# Minibinder variants against a polyketide cyclase

Target, polyketide cyclase: MVISNLKAVLPYNVKKVWDVVTDIGNYKWRSDIDKIEIIDKDKFVEYTKNNYKTDFYVKEKIQYKCWKFEMENDNLSGQWVGLFIEKEDKTIIDFTENIVRKKPVLKILLKLYLKKQQKLYLRDLKKELRKRE

Starting minibinder: MEAELPGFAEASAFVARELRRLLEENGLPPSAATGPDAEKYFRLMEEAARAYIRELDREFAADLGGADDRQNDSPESALELAQ

The predicted pose of the binder on its target:
């Protein structure tokens, strides 16, 4: 099991941050996503390059506070927990991934992959939040 | 053919290249992973991984890496991560 955590303080109220993060149908700001298919309120599918598919199953959604889902593809399965904490006019995000390998890949390489994906996500999110100002 | 996670090949190739360089500098063969020098081998692999992280930090420096942006995880030995 490999765990990767991202914390950031964003100078936007929690509603604005939450709406960007959880509006999965509006995904063009994500630089690593080719397409998202919404199946129902509890399931969506992300496609990255070469039609690489990852299934996502929503497990908990508490508006402006917590969003949880599980994910699965041919290489890994896991959980994502997003916590949102409002402080005055700012939002603290605390996103944790907990990943289990399906294939014999070194944990150190998986950890590096997860760290890059979190950096990409945060950069994309900051850019989108600035754009929506 | 096996499908791979987007971006996984990049991290893997970087670590392989950097580890090869570190092994040469330390006089170790790739087979050191399974011999009496295994601990040293995996310490060099951890060093190669840290080099990749520094490269990521440079790549994202304009937008990330301030006091308010943190990535956090449990410290683990290179041997544990190599499992």
């Amino acid at each position: 099991m490999v765990i990767s955590n991202l914390k950031a303080v964003l100078p936007y109220n929690v509603k604005k941050v939450w709406d960007v993060v959880t509006d999965i149908g509006n995904y063009k700001w994500r630089s690593d996503i080719d397409k998202i298919e919404i199946i129902d309120k509890d399931k969506f599918v992300e496609y990255t390059k070469n039609n690489y598919k990852t299934d996502f199953y929503v497990k908990e959604k508490i508006q402006y506070k917590c969003w949880k889902f599980e994910m699965e593809n041919d290489n890994l399965s896991g959980q994502w927990v997003g916590l949102f904490i409002e402080k005055e006019d700012k939002t603290i995000i605390d996103f944790t991934e907990n990943i289990v390998r399906k294939k014999p890949v070194l944990k150190i390489l998986l950890k590096l992959y997860l760290k890059k994906q979190q950096k990409l996500y945060l950069r994309d999110l900051k850019k989108e939040l600035r754009k929506r100002e | 053919m096996e499908a791979e996670l987007p971006g996984f090949a990049e991290a893997s190739a970087f670590v392989a290249r950097e580890l090869r360089r570190l092994l040469e500098e330390n006089g170790l063969p790739p087979s050191a992973a399974t011999g009496p020098d295994a601990e040293k081998y995996f310490r060099l692999m951890e060093e190669a991984a840290r080099a990749y992280i520094r490269e990521l930090d440079r790549e994202f420096a304009a937008d990330l890496g301030g006091a308010d942006d943190r990535q956090n995880d449990s410290p683990e030995s290179a041997l544990e991560l190599a499992q």

All structures and binding effects described here were predicted by computation, and none was measured.

1. The first round made the mutation A11V, which outperformed the starting design in silico. In the binder's first helix, alanine had only grazed target L109 and L112, whereas valine packed against target L112 and Y113. The larger nonpolar side chain probably filled spare room on this hydrophobic surface. New hydrogen bonds also appeared, including those from the backbone of binder A3 and P6 to target K103 and Y113, respectively. This variant became the current lead.

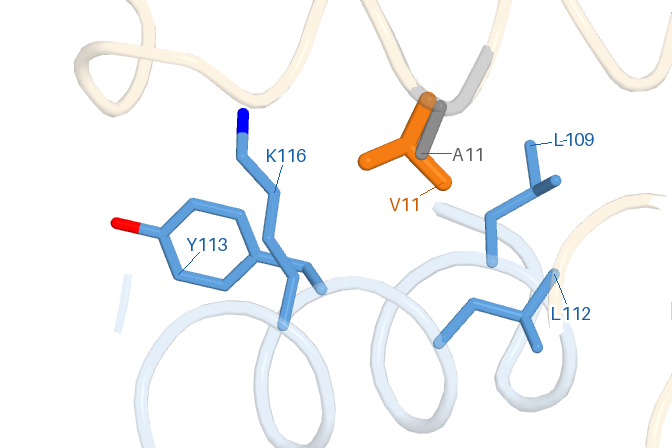
A11V beside target L109, L112, Y113 and K116, with the old side chain in gray, the new one in orange and target residues in blue. Each close-up shows one of several predicted models, with close polar atoms joined by dashes; the text counts only contacts that most of the models share.

2. L5G/D68V underperformed the current lead in silico and was dropped. Binder L5, in the N-terminal loop, had nestled among target Y52, N75, L76 and Y113, and glycine kept no lasting contact. In the loop after the third helix, binder position 68 moved its packing and backbone hydrogen bond from target V9 to K7. Losing the leucine was a plausible cost, although the two mutations were not separated.

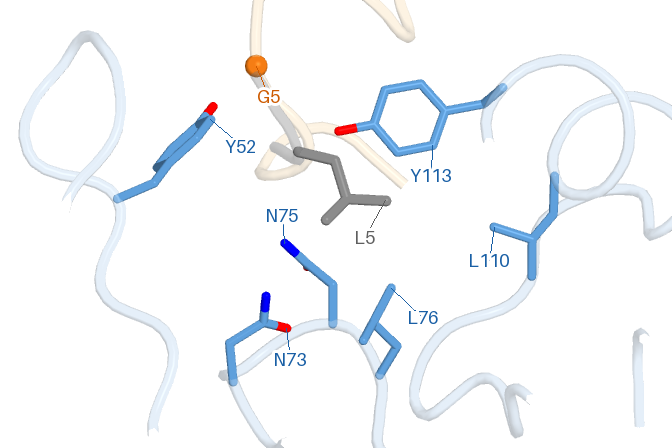
L5G with target Y52, N73, N75, L76, L110 and Y113.

3. On its own, L5Y also underperformed the current lead. Tyrosine still lay against target N75 and L76, and added a hydrogen bond to the N75 backbone and contact with target V105. However, it gave up leucine's packing with target Y52 and Y113. This suggested that a compact aliphatic side chain fitted between those aromatic residues better than another ring did, and leucine stayed.

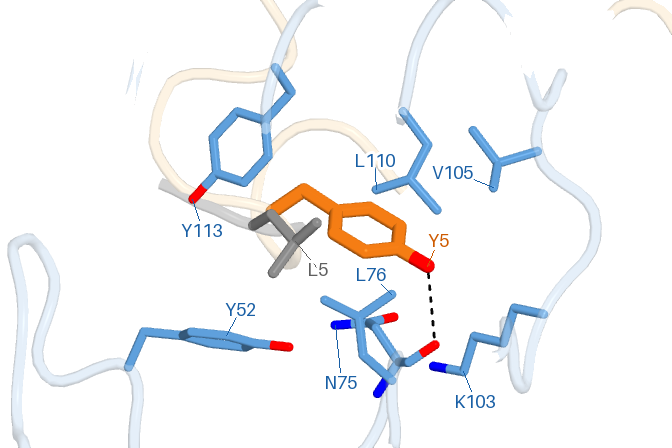
L5Y among target residues including Y52, N75, L76, V105 and Y113.

4. With A49V/N72H, the design underperformed in silico, and neither mutation was kept. Valine at position 49, in the binder's third helix, met target I108 and L112 as alanine had, but nearby binder M45 lost its hold on target L106 and I108. Binder loop residue N72 had hydrogen-bonded to target N5, which histidine merely brushed. Crowding by the valine, the missing hydrogen bonds, or both could have been responsible.

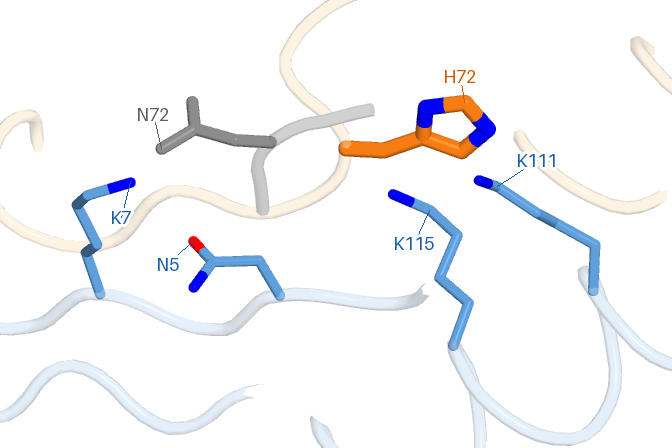
N72H with target N5, K7, K111 and K115.

5. D68E came out about level with the current lead. The longer acidic side chain left this binder loop position resting against target V9, but the backbone hydrogen bond to that strand residue was gone. That bond appeared to be dispensable in this setting. The current lead retained its aspartate.

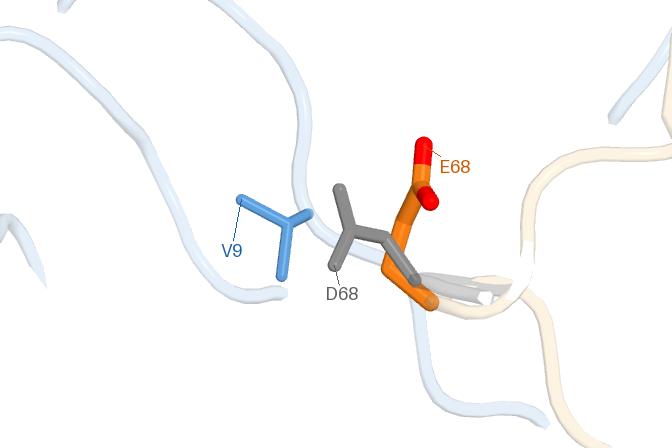
D68E next to target V9.

6. M45S/F60P underperformed by a wide margin in silico. Both positions lay in the binder's third helix, where M45 had covered target L106 and I108, and F60 had lain across target K119, L120 and R123. The variant could not be placed reliably on the target, so its contacts were unknown. Both mutations removed nonpolar bulk, and proline may also have disrupted the helix. Neither was kept.

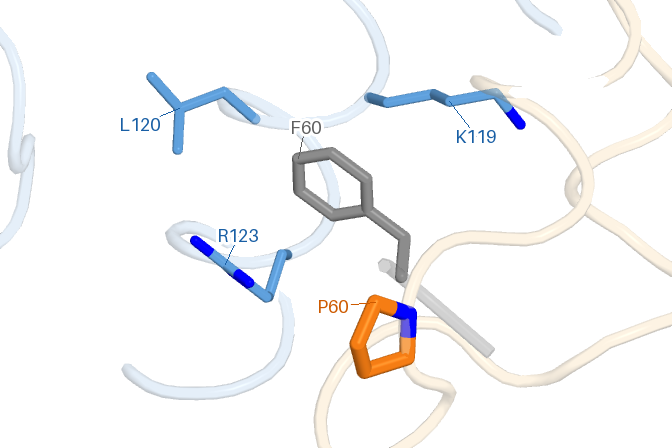
F60P with target K119, L120 and R123, the variant superimposed on the earlier design's pose.

7. This round combined V15E/A49L/Q71M, and the variant heavily underperformed the current lead. In the first helix, binder position 15 exchanged packing on target L109 for a salt bridge with target K116. Binder L49 touched target L112 but no longer I108. In the loop, binder M71 met target L6 and K119, without glutamine's hydrogen bonds to target Q118 and the K115 backbone. The binder as a whole shifted, and no single mutation could be blamed. All three were discarded.

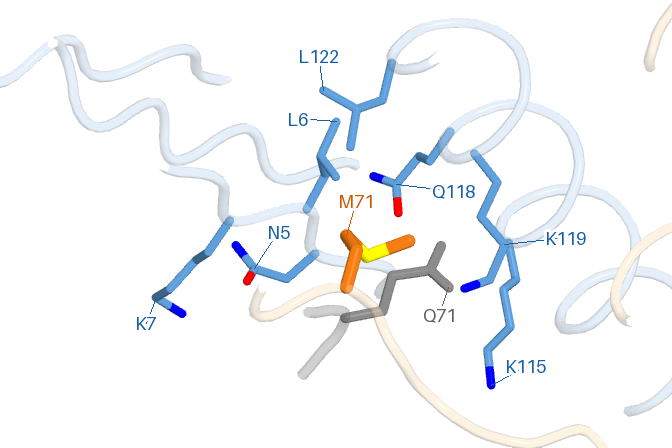
Q71M amid target residues including L6, K115, Q118 and K119.

8. E10G greatly underperformed in silico and was set aside. Binder E10, in the first helix, had formed a salt bridge with target K116, while the glycine variant yielded no dependable bound arrangement. The mutation both removed a charge and put a very flexible residue into a helix, and this round alone could not tell those effects apart.

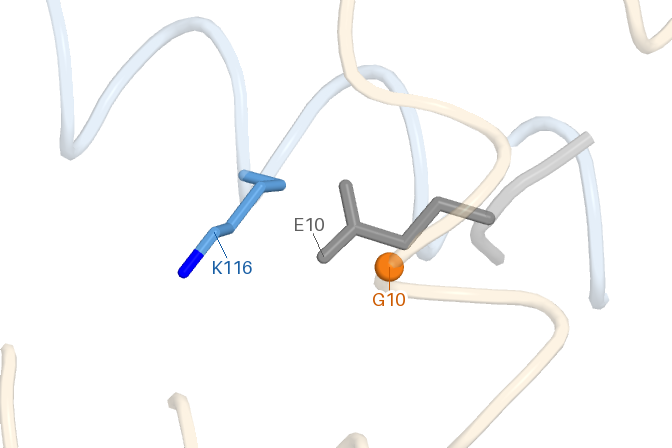
E10G near target K116.

9. The pair E46V/A78L outperformed the current lead in silico. In the binder's fourth helix, A78 had made no stable target contact, but leucine reached target I108. Binder position 46, in the third helix, only skimmed that same isoleucine before and after. Extra hydrophobic cover for target I108 was a likely benefit, although neither mutation was tested alone and the contacts of the binder's N-terminus also rearranged. Both mutations were carried forward with A11V.

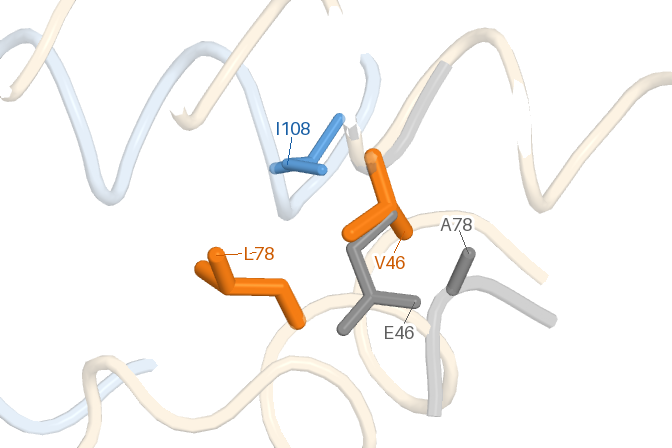
A78L and E46V around target I108, the old binder superimposed on the new pose.

10. F8W/L56W underperformed the current lead substantially and was not kept. In the first helix, binder W8 retained phenylalanine's contacts with target V105, L109 and Y113 and added L110. In the third, binder W56 lay along target K115, K116 and K119, just as leucine had. Binder L64 lost touch with target R123, but the contacts did little to explain so large a drop. The bulky indole rings may have strained the fit.

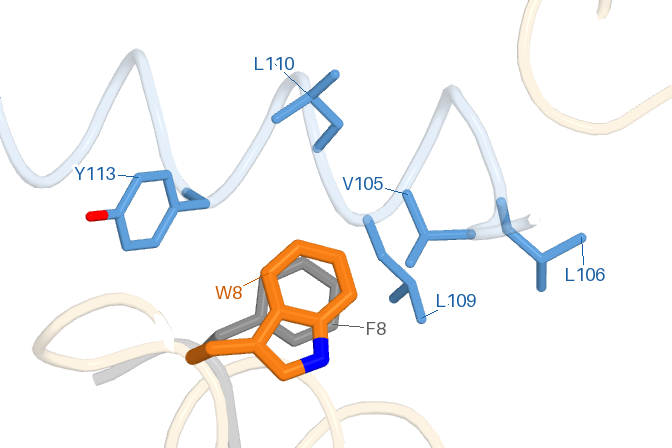
F8W with target V105, L106, L109, L110 and Y113.

11. A9D/L23R/A67V roughly matched the current lead in silico. Binder positions 9 and 23, in the first helix, had no persistent target contact with or without their new charges. At binder loop position 67, valine packed against target L6 and L122, which alanine had scarcely reached. The added packing brought no net gain in this combination, so the current lead stood.

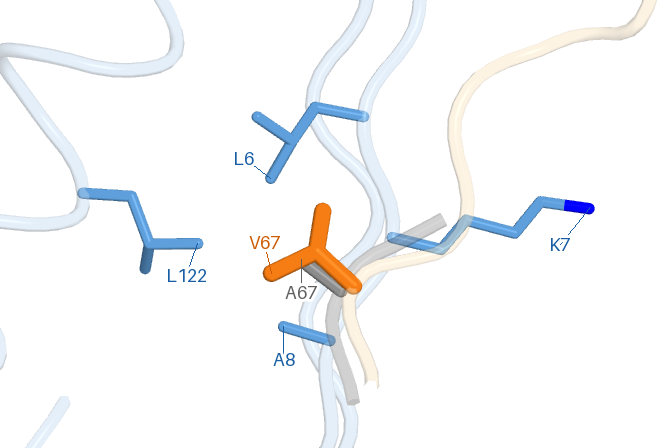
A67V beside target L6, K7, A8 and L122.

12. Tried alone, A49L underperformed severely in silico. Binder A49 had sat against both target I108 and L112, whereas leucine contacted only I108, and several contacts of the binder's N-terminus disappeared. The third helix probably approached the target too closely here to accommodate a large side chain. That reading also fitted rounds 4 and 7, where valine or leucine had come with other mutations. Alanine was retained.

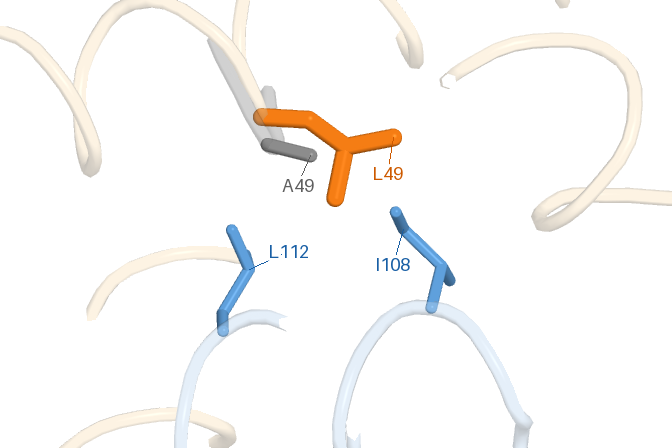
A49L with target I108 and L112.

13. E10D/Q71E neither outperformed nor underperformed the current lead, which remained in place. The shorter aspartate at binder position 10 lost the salt bridge to target K116. Binder Q71 had only fleeting contact with target N5 and K7 in the current lead, and glutamate found no steady partner. The result hinted that the salt bridge contributed little.

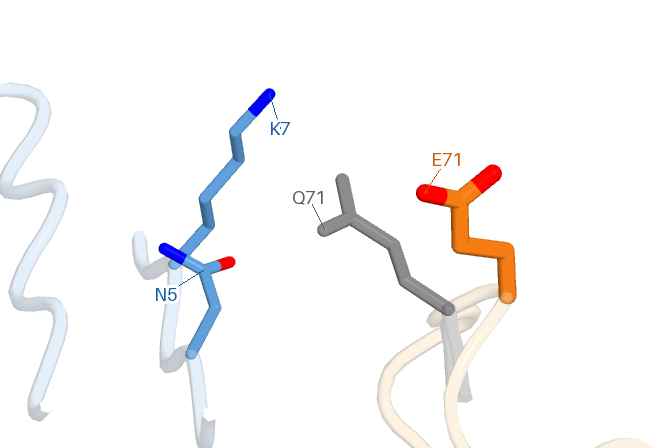
Q71E near target N5 and K7.

14. The single mutation E10N likewise tied with the current lead in silico and was not adopted. Neutral asparagine made no regular target contact, so the salt bridge to target K116 was again lost without evident cost. Since both aspartate and asparagine were tolerated, the large drop with glycine in round 8 more likely reflected a destabilized first helix than a missing charge pair.

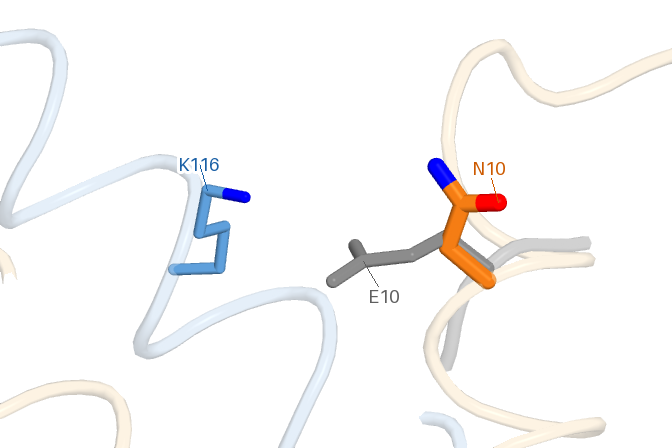
E10N beside target K116.

15. In silico, D73Q underperformed the current lead. Binder D73, in the loop before the fourth helix, had both packed against target K115 and formed a salt bridge with it. Glutamine preserved the packing but had no charge to offer. Unlike at binder position 10, the negative charge seemed to matter here, facing a lysine-rich stretch of the target, and aspartate stayed.

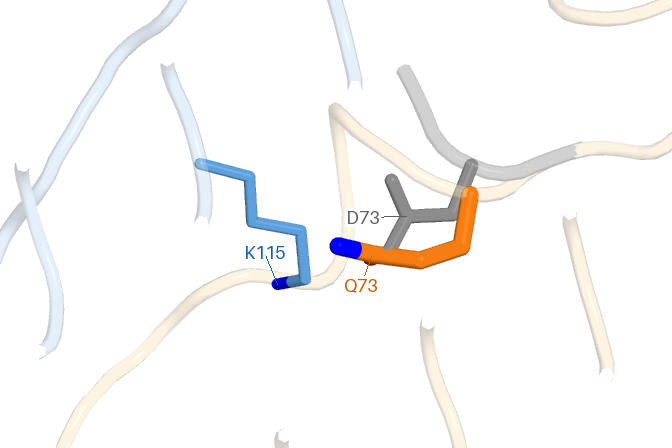
D73Q next to target K115.

16. A16R/A51S/I53M performed on a par with the current lead and was not taken further. Binder positions 16 and 51, in the first and third helices, did not engage the target before or after. Binder M53, also in the third helix, reproduced isoleucine's packing with target L112 and K115, suggesting that another nonpolar side chain of similar size could serve there.

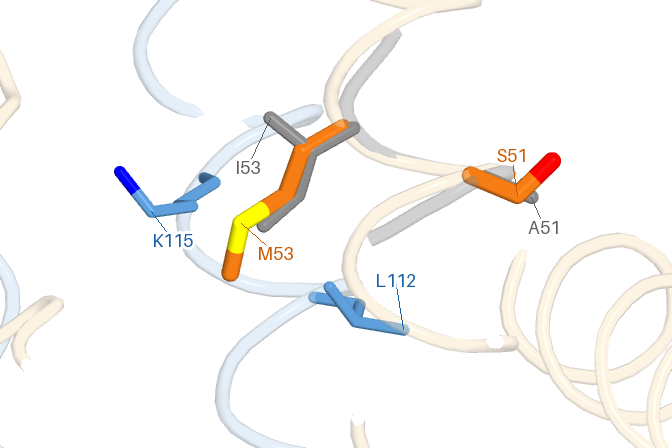
I53M and A51S with target L112 and K115.

17. For E10D/D68E, the in silico result was essentially unchanged, and the current lead was kept. Binder D10 hardly reached target K116, the former salt-bridge partner. Binder position 68 traded a backbone hydrogen bond with target K7 for a salt bridge with target K119. As in rounds 5 and 13, either acidic residue appeared acceptable at these positions.

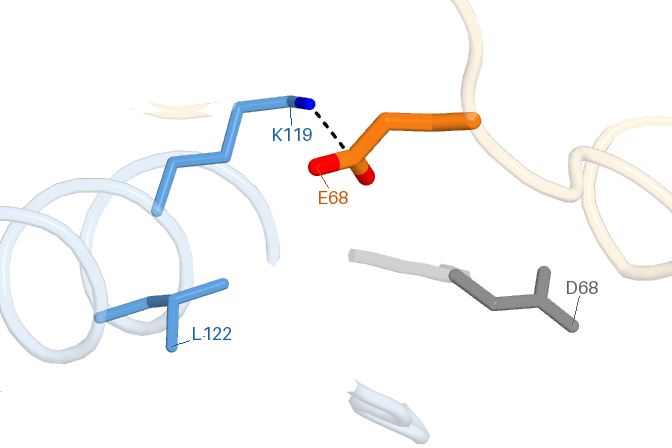
D68E with target K119 and L122, the old binder overlaid on the new pose.

18. S12E/D69V/P75D outperformed the current lead in silico, and all three mutations were adopted. Binder loop residue D69 had touched target L6 and formed salt bridges with target K115 and K119. Valine gave up those charge pairs and packed against both target L6 and L122, while neighboring binder D68 regained its backbone hydrogen bond with target V9. In the first helix, binder E12 rested on target L109, which serine had only grazed. Binder position 75, in the fourth helix, still had no steady target contact. Improved nonpolar packing was a reasonable explanation, but no mutation could be credited individually.

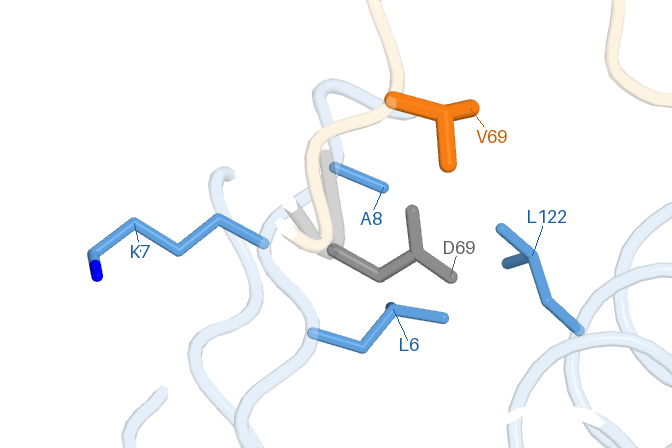
D69V with target L6, K7, A8 and L122, the old binder overlaid on the new pose.

The best design overall came from round 18. It carried A11V/S12E/E46V/D69V/P75D/A78L and far outperformed the starting design in silico.

Its sequence was: MEAELPGFAEVEAFVARELRRLLEENGLPPSAATGPDAEKYFRLMVEAARAYIRELDREFAADLGGADVRQNDSDESLLELAQ

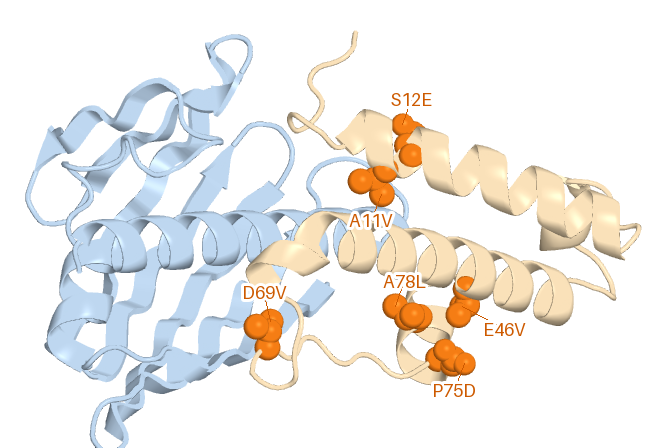
The whole final complex, with the target in pale blue, the binder in pale orange and the side chains that differ from the start as orange spheres.

The predictions favored a binder that covered the target's hydrophobic helical surface at I108, L109, L112 and Y113 with closely fitted side chains. Binder F8, V11 and V15 did this from the first helix, and binder M45, A49, Y52 and I53 from the third. Size preferences were local: valine over alanine at binder position 11, alanine over leucine at 49, and leucine over tyrosine at 5. Farther along, binder L56, F60 and L64 supplied nonpolar packing against the target stretch from K115 to R123. Leucine at binder position 78 and valine at 69 each belonged to a favored combination.

Among polar contacts, the predictions favored an acidic side chain at binder position 73, facing target K111 and K115, whereas binder position 10 could do without its salt bridge. The best model also paired the backbone of binder D68 and R70 with the target strand at V9 and K7. In the binder, the predictions argued against glycine at position 10, bulk at 49 and loss of the charge at 73. On the less certain evidence of combined mutations, they also disfavored proline in the third helix, tryptophans at 8 and 56, and small or polar replacements for the nonpolar residues at 5, 15 and 45.